# Replacements in a minibinder against a Cysteiniphilum DUF2384 domain-containing protein

Target sequence: MQLVDNLLGRANFKNKHIHAESDLYEEINQGIKSAAILRFAKSSGLTEEIVSSLIPINRKTYLRRKEMGMLDAKESDRLILIAKVYAHALEVFGTKEKVNNWLTTKNLALGERTPLELLKNSLGCQIIDNLLYRISYGIYS

Starting binder sequence: MSRQERKLRRVFKKYGFSEAQIDFLLELYELNGEQAKKQFIQYFKLLLDPTDEEVEAFERDVERVYQ

A model of the two together, with the target as the first chain:
């Protein structure tokens, strides 16, 4: 079961229930409500400014998306991907306070970058997700 | 594996890290040497939810390896 719909708000998806990865794929292509950015900020405890900085959207475009109510497919793809990685971090660390501490602390495995910095593109999100698997593997197996 | 690596592995086992976690922490050690100590403490706190006394003990045991 994915935590992504809870992090982004179920009302911000066209499909009320997200049960599988294929549901997320379809939602990405349609675009999700722009309110999902604010909802993720509230759910994670990251600021709206930090969250919006992680997706390919400048401030002018973001304000327009808020008025229109919808993100486009590329913006939705990035936000959903970030939420998936955040949900994985929650499984590993247990609380959003620990996740946010880890995300904002320079990490030697990342060449003195923060995990948050890497969330700015899809390769970085994959690197972080793989790191989360390495860190957690022995805990859950 | 070096003598320090063997000592670090024993310390990490003592405090409850899994083998996969130990391998990850030893990679940090190999790339960064003594600078990795802060990360060992960070990951101990984040992953194993230790008491303050356990953190102090872990920190002392790690320091002893670097002597």
């Amino acid at each position: 079961m994915q935590l992504v719909d809870n992090l982004l708000g179920r009302a911000n998806f066209k499909n009320k229930h997200i049960h599988a990865e294929s549901d997320l794929y379809e939602e990405i292509n349609q675009g999700i409500k722009s309110a999902a950015i604010l909802r993720f900020a509230k759910s994670s405890g990251l600021t709206e400014e930090i969250v919006s900085s992680l997706i390919p959207i400048n401030r002018k475009t973001y304000l327009r998306r808020k008025e229109m109510g919808m993100l486009d497919a590329k913006e939705s793809d990035r936000l959903i991907l970030i939420a998936k990685v955040y949900a994985h971090a929650l499984e590993v660390f247990g609380t959003k306070e620990k996740v946010n501490n880890w995300l904002t602390t320079k990490n030697l495995a990342l060449g003195e970058r923060t995990p948050l910095e890497l969330l700015k593109n899809s390769l970085g999100c994959q690197i972080i997700d793989n790191l989360l698997y390495r860190i957690s593997y022995g805990i859950y197996s | 594996m070096s003598r320090q690596e063997r000592k670090l592995r024993r310390v990490f086992k003592k405090y409850g890290f899994s083998e996969a976690q130990i391998d990850f922490l030893l990679e940090l050690y190999e790339l960064n040497g003594e600078q990795a100590k802060k990360q060992f403490i960070q990951y101990f706190k984040l992953l194993l939810d230790p008491t303050d006394e356990e953190v102090e003990a872990f920190e002392r045991d790690v320091e002893r390896v670097y002597q």

All structures and effects described here came from computational prediction, were not measured, and may not reflect real binding.

## p.Leu28Tyr/p.Leu46Ala/p.Leu47Met

When p.Leu28Tyr/p.Leu46Ala/p.Leu47Met was put into the starting binder, the initial reference, predicted affinity fell sharply. In the reference, Leu28 of helix 2 lay against target Leu108 and Ala109. In helix 3, Leu46 met target Phe93, Lys98 and Trp102, and Leu47 met target Phe93 and Ile135. The mutant could not be placed reliably, perhaps because it reshaped these largely hydrophobic contacts all at once.

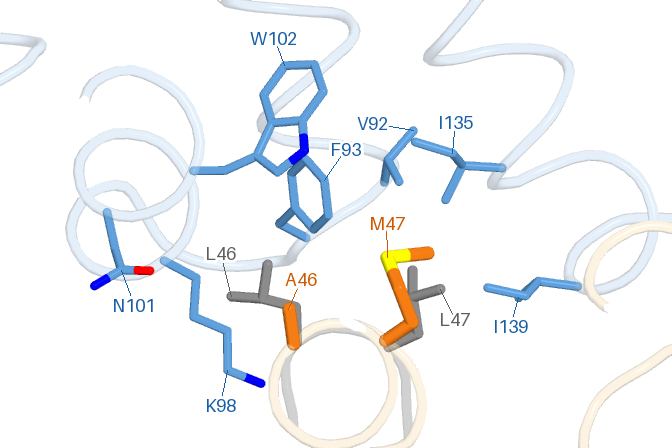
Replacements p.Leu46Ala/p.Leu47Met on the reference pose near target Phe93, Trp102 and Ile135, with old side chains gray, new ones orange and target residues blue. In every panel, a dashed line is a polar contact in that particular model; some don't hold up in repeat predictions, and the text doesn't count them.

## p.Leu46Glu

The p.Leu46Glu mutant's predicted affinity decreased greatly, and no dependable pose emerged. Glutamate might in principle have paired with target Lys98, but binder Leu46 had also covered the rings of target Phe93 and Trp102. Burying a carboxylate against aromatic side chains is costly, so this single replacement suggested that the site needed a nonpolar residue.

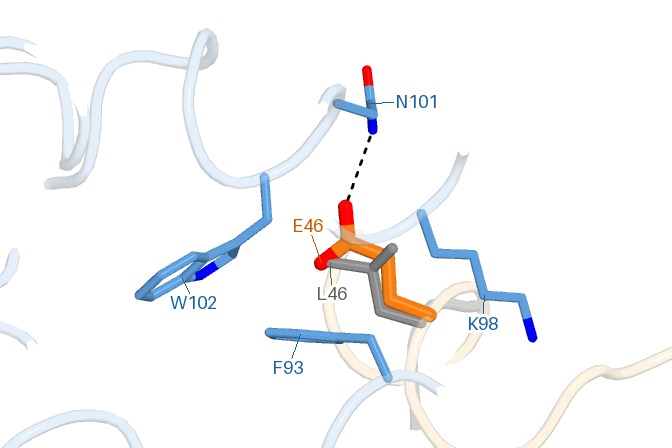
Replacement p.Leu46Glu beside target Phe93, Lys98 and Trp102.

## p.Ala20Tyr/p.Leu28Tyr/p.Gln39Trp

As far as predicted binding went, p.Ala20Tyr/p.Leu28Tyr/p.Gln39Trp was detrimental. Binder Ala20, in helix 2, had touched target Tyr137, while Leu28 and the helix 3 residue Gln39 both met target Leu108. Gln39 also hydrogen-bonded to that leucine's backbone. The mutant's pose was uncertain; the larger aromatic side chains may have crowded surfaces that already fitted closely.

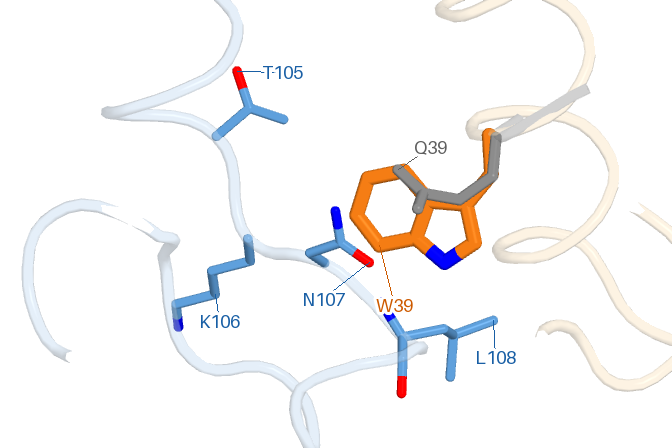
Replacement p.Gln39Trp beside target Thr105, Asn107 and Leu108.

## p.Glu27Phe/p.Gln42Met/p.Leu47Tyr

Introducing p.Glu27Phe/p.Gln42Met/p.Leu47Tyr lowered predicted affinity substantially and left the binding mode unresolved. Binder Glu27, in helix 2, had formed a salt bridge with target Arg134, which phenylalanine could not reproduce. Methionine replaced the polar helix 3 residue resting on target Thr105, and tyrosine added bulk where Leu47 had met target Phe93 and Ile135. Any of these could have contributed.

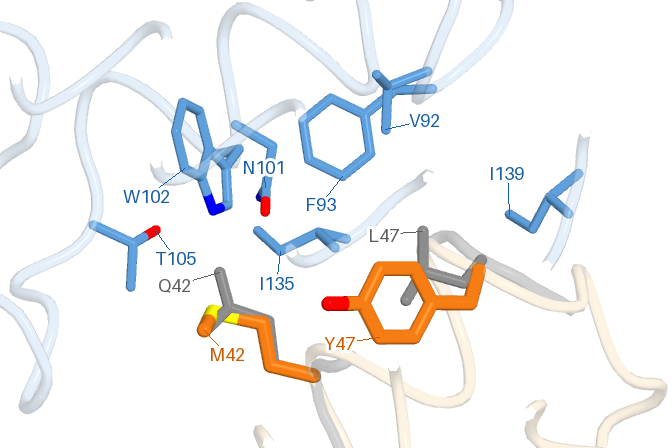
Replacements p.Gln42Met/p.Leu47Tyr on the reference pose near target Phe93, Thr105 and Ile135.

## p.Phe24Lys/p.Asn32Ile/p.Gln39Trp

With p.Phe24Lys/p.Asn32Ile/p.Gln39Trp in the binder, expected affinity dropped steeply. Phe24, in helix 2, had rested among target Ala109, Leu131, Arg134 and Ile135. Lysine would have brought a positive charge to this mostly nonpolar patch, next to an arginine. Binder Asn32 and Gln39 had both bordered target Leu108. No reliable complex was obtained, and the individual effects could not be separated.

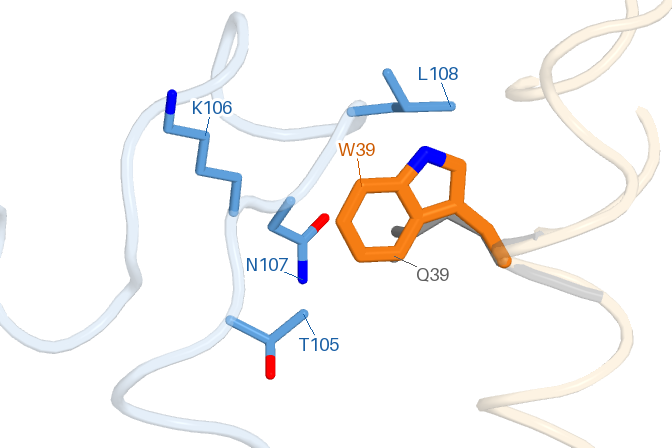
Replacement p.Gln39Trp on the reference pose near target Asn107 and Leu108.

## p.Ala20Arg/p.Leu28Met/p.Leu46Val/p.Asp49Lys

The p.Ala20Arg/p.Leu28Met/p.Leu46Val/p.Asp49Lys mutant's computed affinity decreased markedly, with no trustworthy pose. Binder Asp49, in the loop after helix 3, had formed a salt bridge with target Lys98, so reversing its charge probably introduced repulsion. The shorter valine may also have covered target Phe93 and Trp102 less well, while the other replacements altered residues facing target Tyr137 and Leu108.

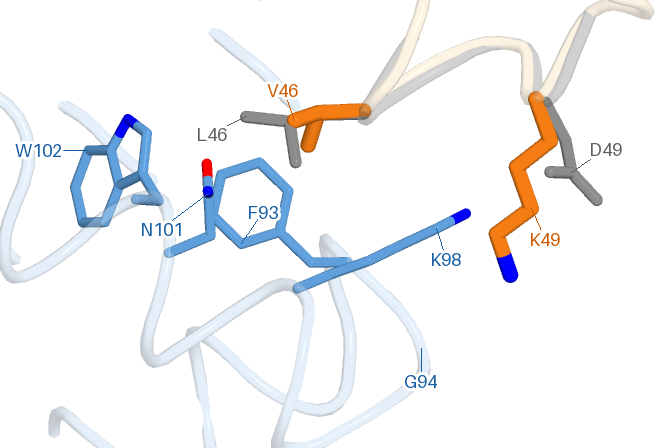
Replacements p.Leu46Val/p.Asp49Lys on the reference pose near target Phe93, Lys98 and Trp102.

## p.Gln21Phe

For predicted binding, p.Gln21Phe was highly beneficial. Binder Gln21, in helix 2, had hydrogen-bonded to the backbone of target Ile135. Phenylalanine gave up that bond and lay against target Ile135 and Gly138. Glycine has no side chain and leaves the backbone accessible to a flat ring, which plausibly explained the gain.

Elsewhere, binder Ser18 acquired a hydrogen bond to the backbone of target Gly138, and binder Leu31 and Gln35 came to touch target Leu108. This mutant became the reference.

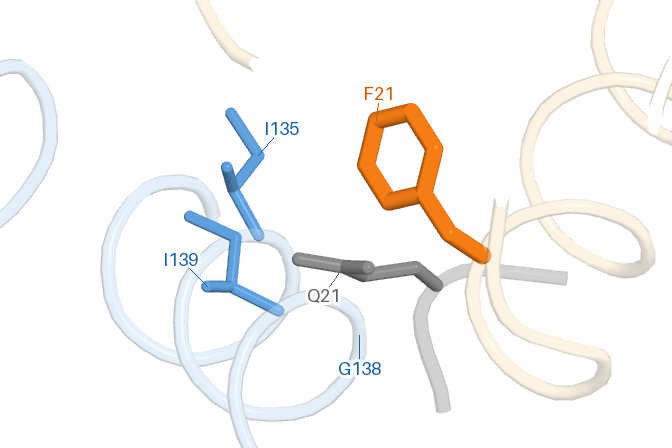
Replacement p.Gln21Phe beside target Ile135, Gly138 and Ile139.

## p.Phe21Leu/p.Gln35Arg/p.Tyr43Gly/p.Leu46Gly

Introducing p.Phe21Leu/p.Gln35Arg/p.Tyr43Gly/p.Leu46Gly greatly lowered modelled affinity, and the binder's position became uncertain. Tyr43, in helix 3, had both leaned on and hydrogen-bonded to target Trp102, and also touched target Ile135. Glycines here and at binder position 46 removed the side chains covering that tryptophan and probably weakened the helix. The mutant also lacked the Phe21 ring and binder Gln35, which had hydrogen-bonded to target Glu112.

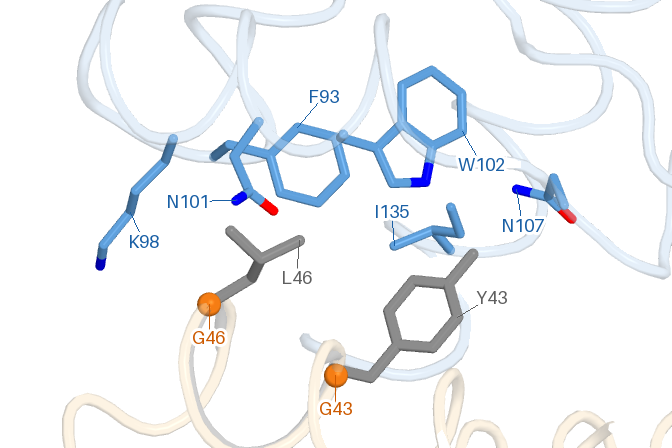
Replacements p.Tyr43Gly/p.Leu46Gly on the reference pose near target Phe93, Trp102 and Ile135.

## p.Phe24Leu/p.Tyr43Gln/p.Leu46Phe

When the binder received p.Phe24Leu/p.Tyr43Gln/p.Leu46Phe, predicted affinity fell sharply. The replacements removed one ring from target Leu131 and Arg134 and another from target Trp102 and Ile135, while adding one where Leu46 had fitted between target Phe93 and Trp102. No credible pose remained. Positions 24 and 46 were still hydrophobic, so shape may have mattered, although losing Tyr43 could itself have been sufficient.

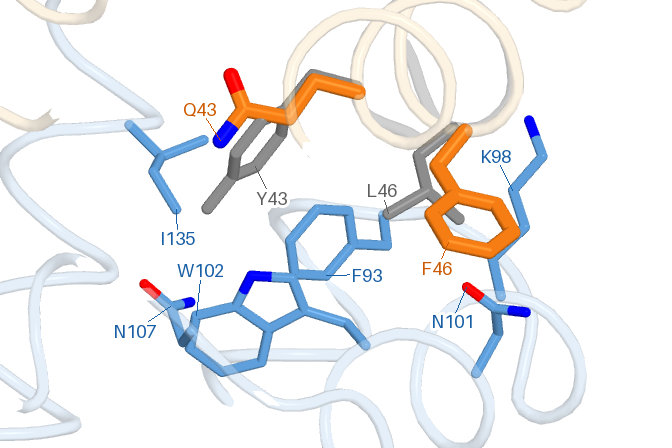
Replacements p.Tyr43Gln/p.Leu46Phe on the reference pose near target Phe93, Trp102 and Ile135.

## p.Phe21Ser/p.Gln42Thr/p.Leu47Val

The p.Phe21Ser/p.Gln42Thr/p.Leu47Val mutant's expected affinity decreased greatly, and it adopted a different pose. Binder Ser21 only grazed target Thr47 and Glu49. Binder Thr42 met target Thr114 and Glu117, whereas Gln42 had engaged target Asn101 and Thr105. Binder Val47 lay on target Glu49 and Ile50 instead of Phe93 and Ile139. Shortening these side chains together probably left too little to hold the original site.

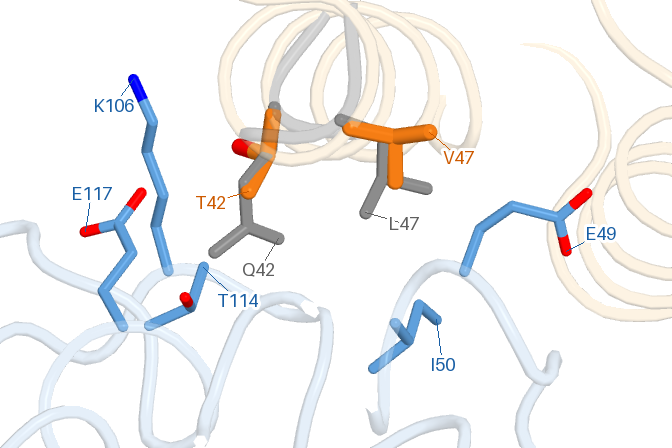
Replacements p.Gln42Thr/p.Leu47Val near target Glu49, Ile50, Thr114 and Glu117, with the reference binder superposed on the mutant's pose.

## p.Glu27Arg/p.Leu28Met/p.Asp49Glu

In terms of computed binding, p.Glu27Arg/p.Leu28Met/p.Asp49Glu was strongly detrimental, yielding no well-defined complex. Arginine placed a like charge where binder Glu27 had paired with target Arg134, a plausible cause. The other replacements were milder but were not tested separately: methionine kept a nonpolar group for target Leu108 and Ala109, and glutamate kept an acid, though a longer one, for target Lys98.

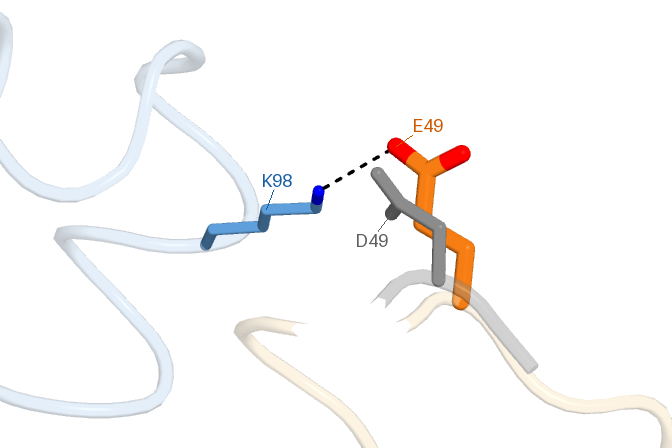
Replacement p.Asp49Glu beside target Lys98.

## p.Glu27Phe/p.Gln39Met/p.Gln42Ala/p.Asp49Trp

Introducing p.Glu27Phe/p.Gln39Met/p.Gln42Ala/p.Asp49Trp lowered predicted affinity by a wide margin. The mutant lacked the acids that had paired with target Arg134 and Lys98, and the amides that had hydrogen-bonded to target Asn101 and the Leu108 backbone. It could not be positioned with confidence, suggesting that added hydrophobicity did not compensate for these specific polar interactions.

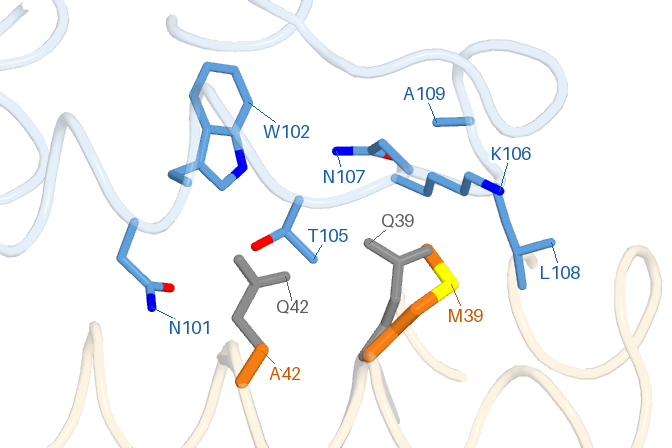
Replacements p.Gln39Met/p.Gln42Ala on the reference pose near target Asn101, Thr105 and Leu108.

## p.Glu27Ala/p.Gln39Leu/p.Tyr43Pro

Once p.Glu27Ala/p.Gln39Leu/p.Tyr43Pro was put into the binder, modelled affinity fell steeply and the pose was undetermined. Alanine could not pair with target Arg134, nor could the leucine side chain hydrogen-bond to the backbone of target Leu108. Proline removed the ring facing target Trp102 and Ile135 and, lacking a backbone amide hydrogen, may have distorted helix 3.

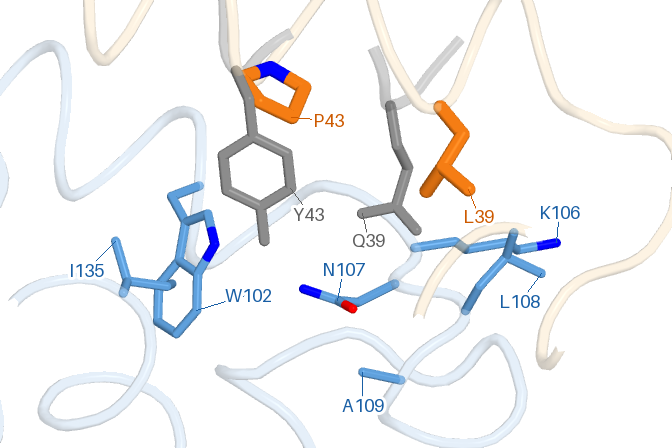
Replacements p.Gln39Leu/p.Tyr43Pro on the reference pose near target Trp102, Leu108 and Ile135.

## p.Ser18Thr/p.Leu31Lys/p.Asn32Gly/p.Gln35Lys

The p.Ser18Thr/p.Leu31Lys/p.Asn32Gly/p.Gln35Lys mutant's predicted affinity increased. Binder Thr18, in a loop, kept serine's hydrogen bond to the backbone of target Gly138 and added packing there, plausibly through its methyl group. Binder Lys35, in helix 3, still touched target Leu108 and turned the hydrogen bond with target Glu112 into a salt bridge.

In helix 2, Lys31 met target Ala109 rather than Leu108, and Gly32 all but lost contact with target Leu108. Binder Gln42 gained a hydrogen bond to target Thr105, while Leu46 left target Asn101. No single replacement could be credited, and all were carried into the new reference.

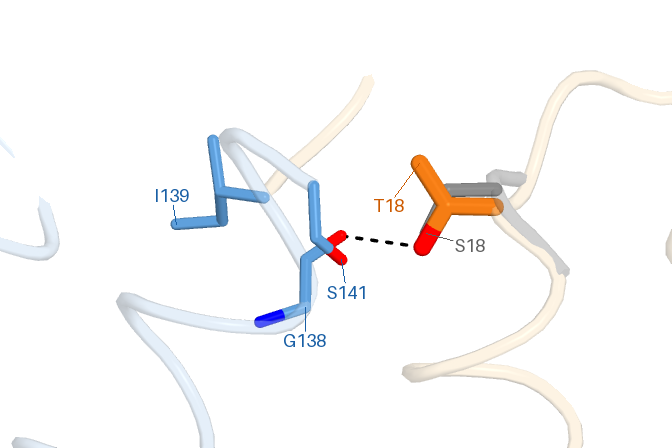
Replacement p.Ser18Thr beside target Gly138, Ile139 and Ser141.

## p.Leu25Phe/p.Leu48Lys/p.Glu56Lys

As far as expected binding went, p.Leu25Phe/p.Leu48Lys/p.Glu56Lys was beneficial. These binder positions, in helices 2, 3 and 4 respectively, made no consistent target contact before or after replacement. Elsewhere, binder Thr18 reached target Ser141, Leu46 regained target Asn101, and Leu47 lost target Ile135. The contacts did not clearly explain the gain, which may have been indirect. This mutant became the reference.

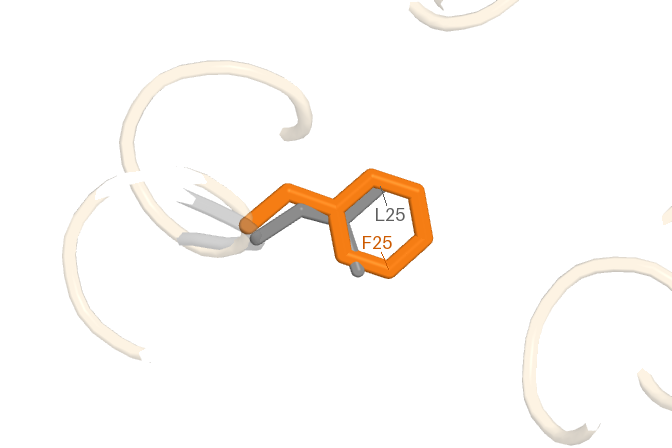
Replacement p.Leu25Phe, with no target residue near enough to be drawn.

## p.Phe24Glu/p.Glu27Gln/p.Leu47Ile

Introducing p.Phe24Glu/p.Glu27Gln/p.Leu47Ile substantially lowered predicted affinity. Binder Glu24 took over the salt bridge with target Arg134 but lost phenylalanine's contact with target Leu131, and Gln27 made no lasting contact. Binder Ile47 kept target Ile139 but no longer reached target Phe93.

Binder Phe25 now met target Leu131 and Ile135, and Lys35 packed against target Glu112. However, binder Thr18, Phe21 and Gln39 lost packing with target Ser141, Ile135 and Leu108, respectively. The relocated salt bridge apparently could not offset the disturbed packing, and the reference was retained.

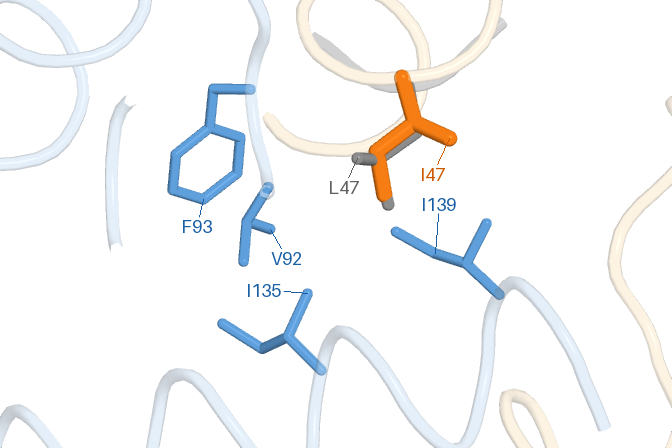
Replacement p.Leu47Ile beside target Phe93, Ile135 and Ile139.

## Final design and interface preferences

The best design combined p.Gln21Phe, p.Ser18Thr/p.Leu31Lys/p.Asn32Gly/p.Gln35Lys and p.Leu25Phe/p.Leu48Lys/p.Glu56Lys. It was predicted to bind far better than the starting binder, with a confidently modelled interface.

Final binder sequence: MSRQERKLRRVFKKYGFTEAFIDFFLELYEKGGEKAKKQFIQYFKLLKDPTDEEVKAFERDVERVYQ

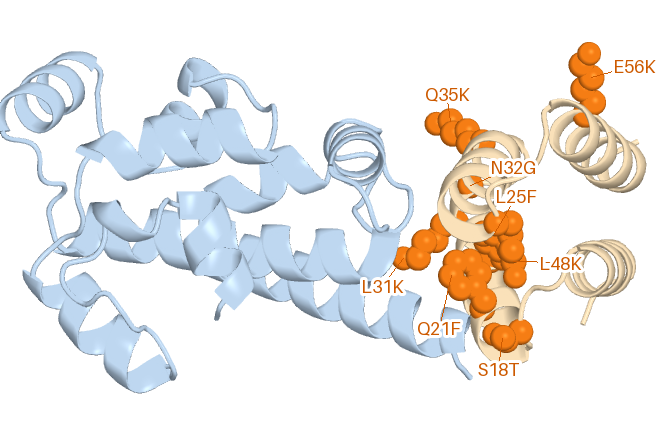
The final complex, with the target pale blue, the binder pale orange and side chains differing from the start as orange spheres.

The predictions favored a closely fitted hydrophobic center. Binder Phe21 covered target Ile135 and Gly138, Phe24 met target Leu131 and Arg134, and Tyr43 supplied both a ring and a hydrogen bond for target Trp102. Leucines suited binder positions 46 and 47, against target Phe93, and position 28, against target Leu108 and Ala109. The small binder Ala20 fitted beside target Tyr137.

Around this center, the predictions favored matched polar partners: acidic binder Glu27 and Asp49 for target Arg134 and Lys98, and basic binder Lys35 for target Glu112. Binder Thr18 and Gln39 hydrogen-bonded to the target backbone at Gly138 and Leu108, and binder Gln42 to target Asn101 and Thr105.

The predictions argued against charging or resizing the central hydrophobic residues, removing or reversing the acids, and exchanging hydrogen-bonding groups for nonpolar ones. Only p.Gln21Phe, an exception to the last pattern, and p.Leu46Glu were examined alone, so the other preferences were inferred from combined replacements and modelled contacts.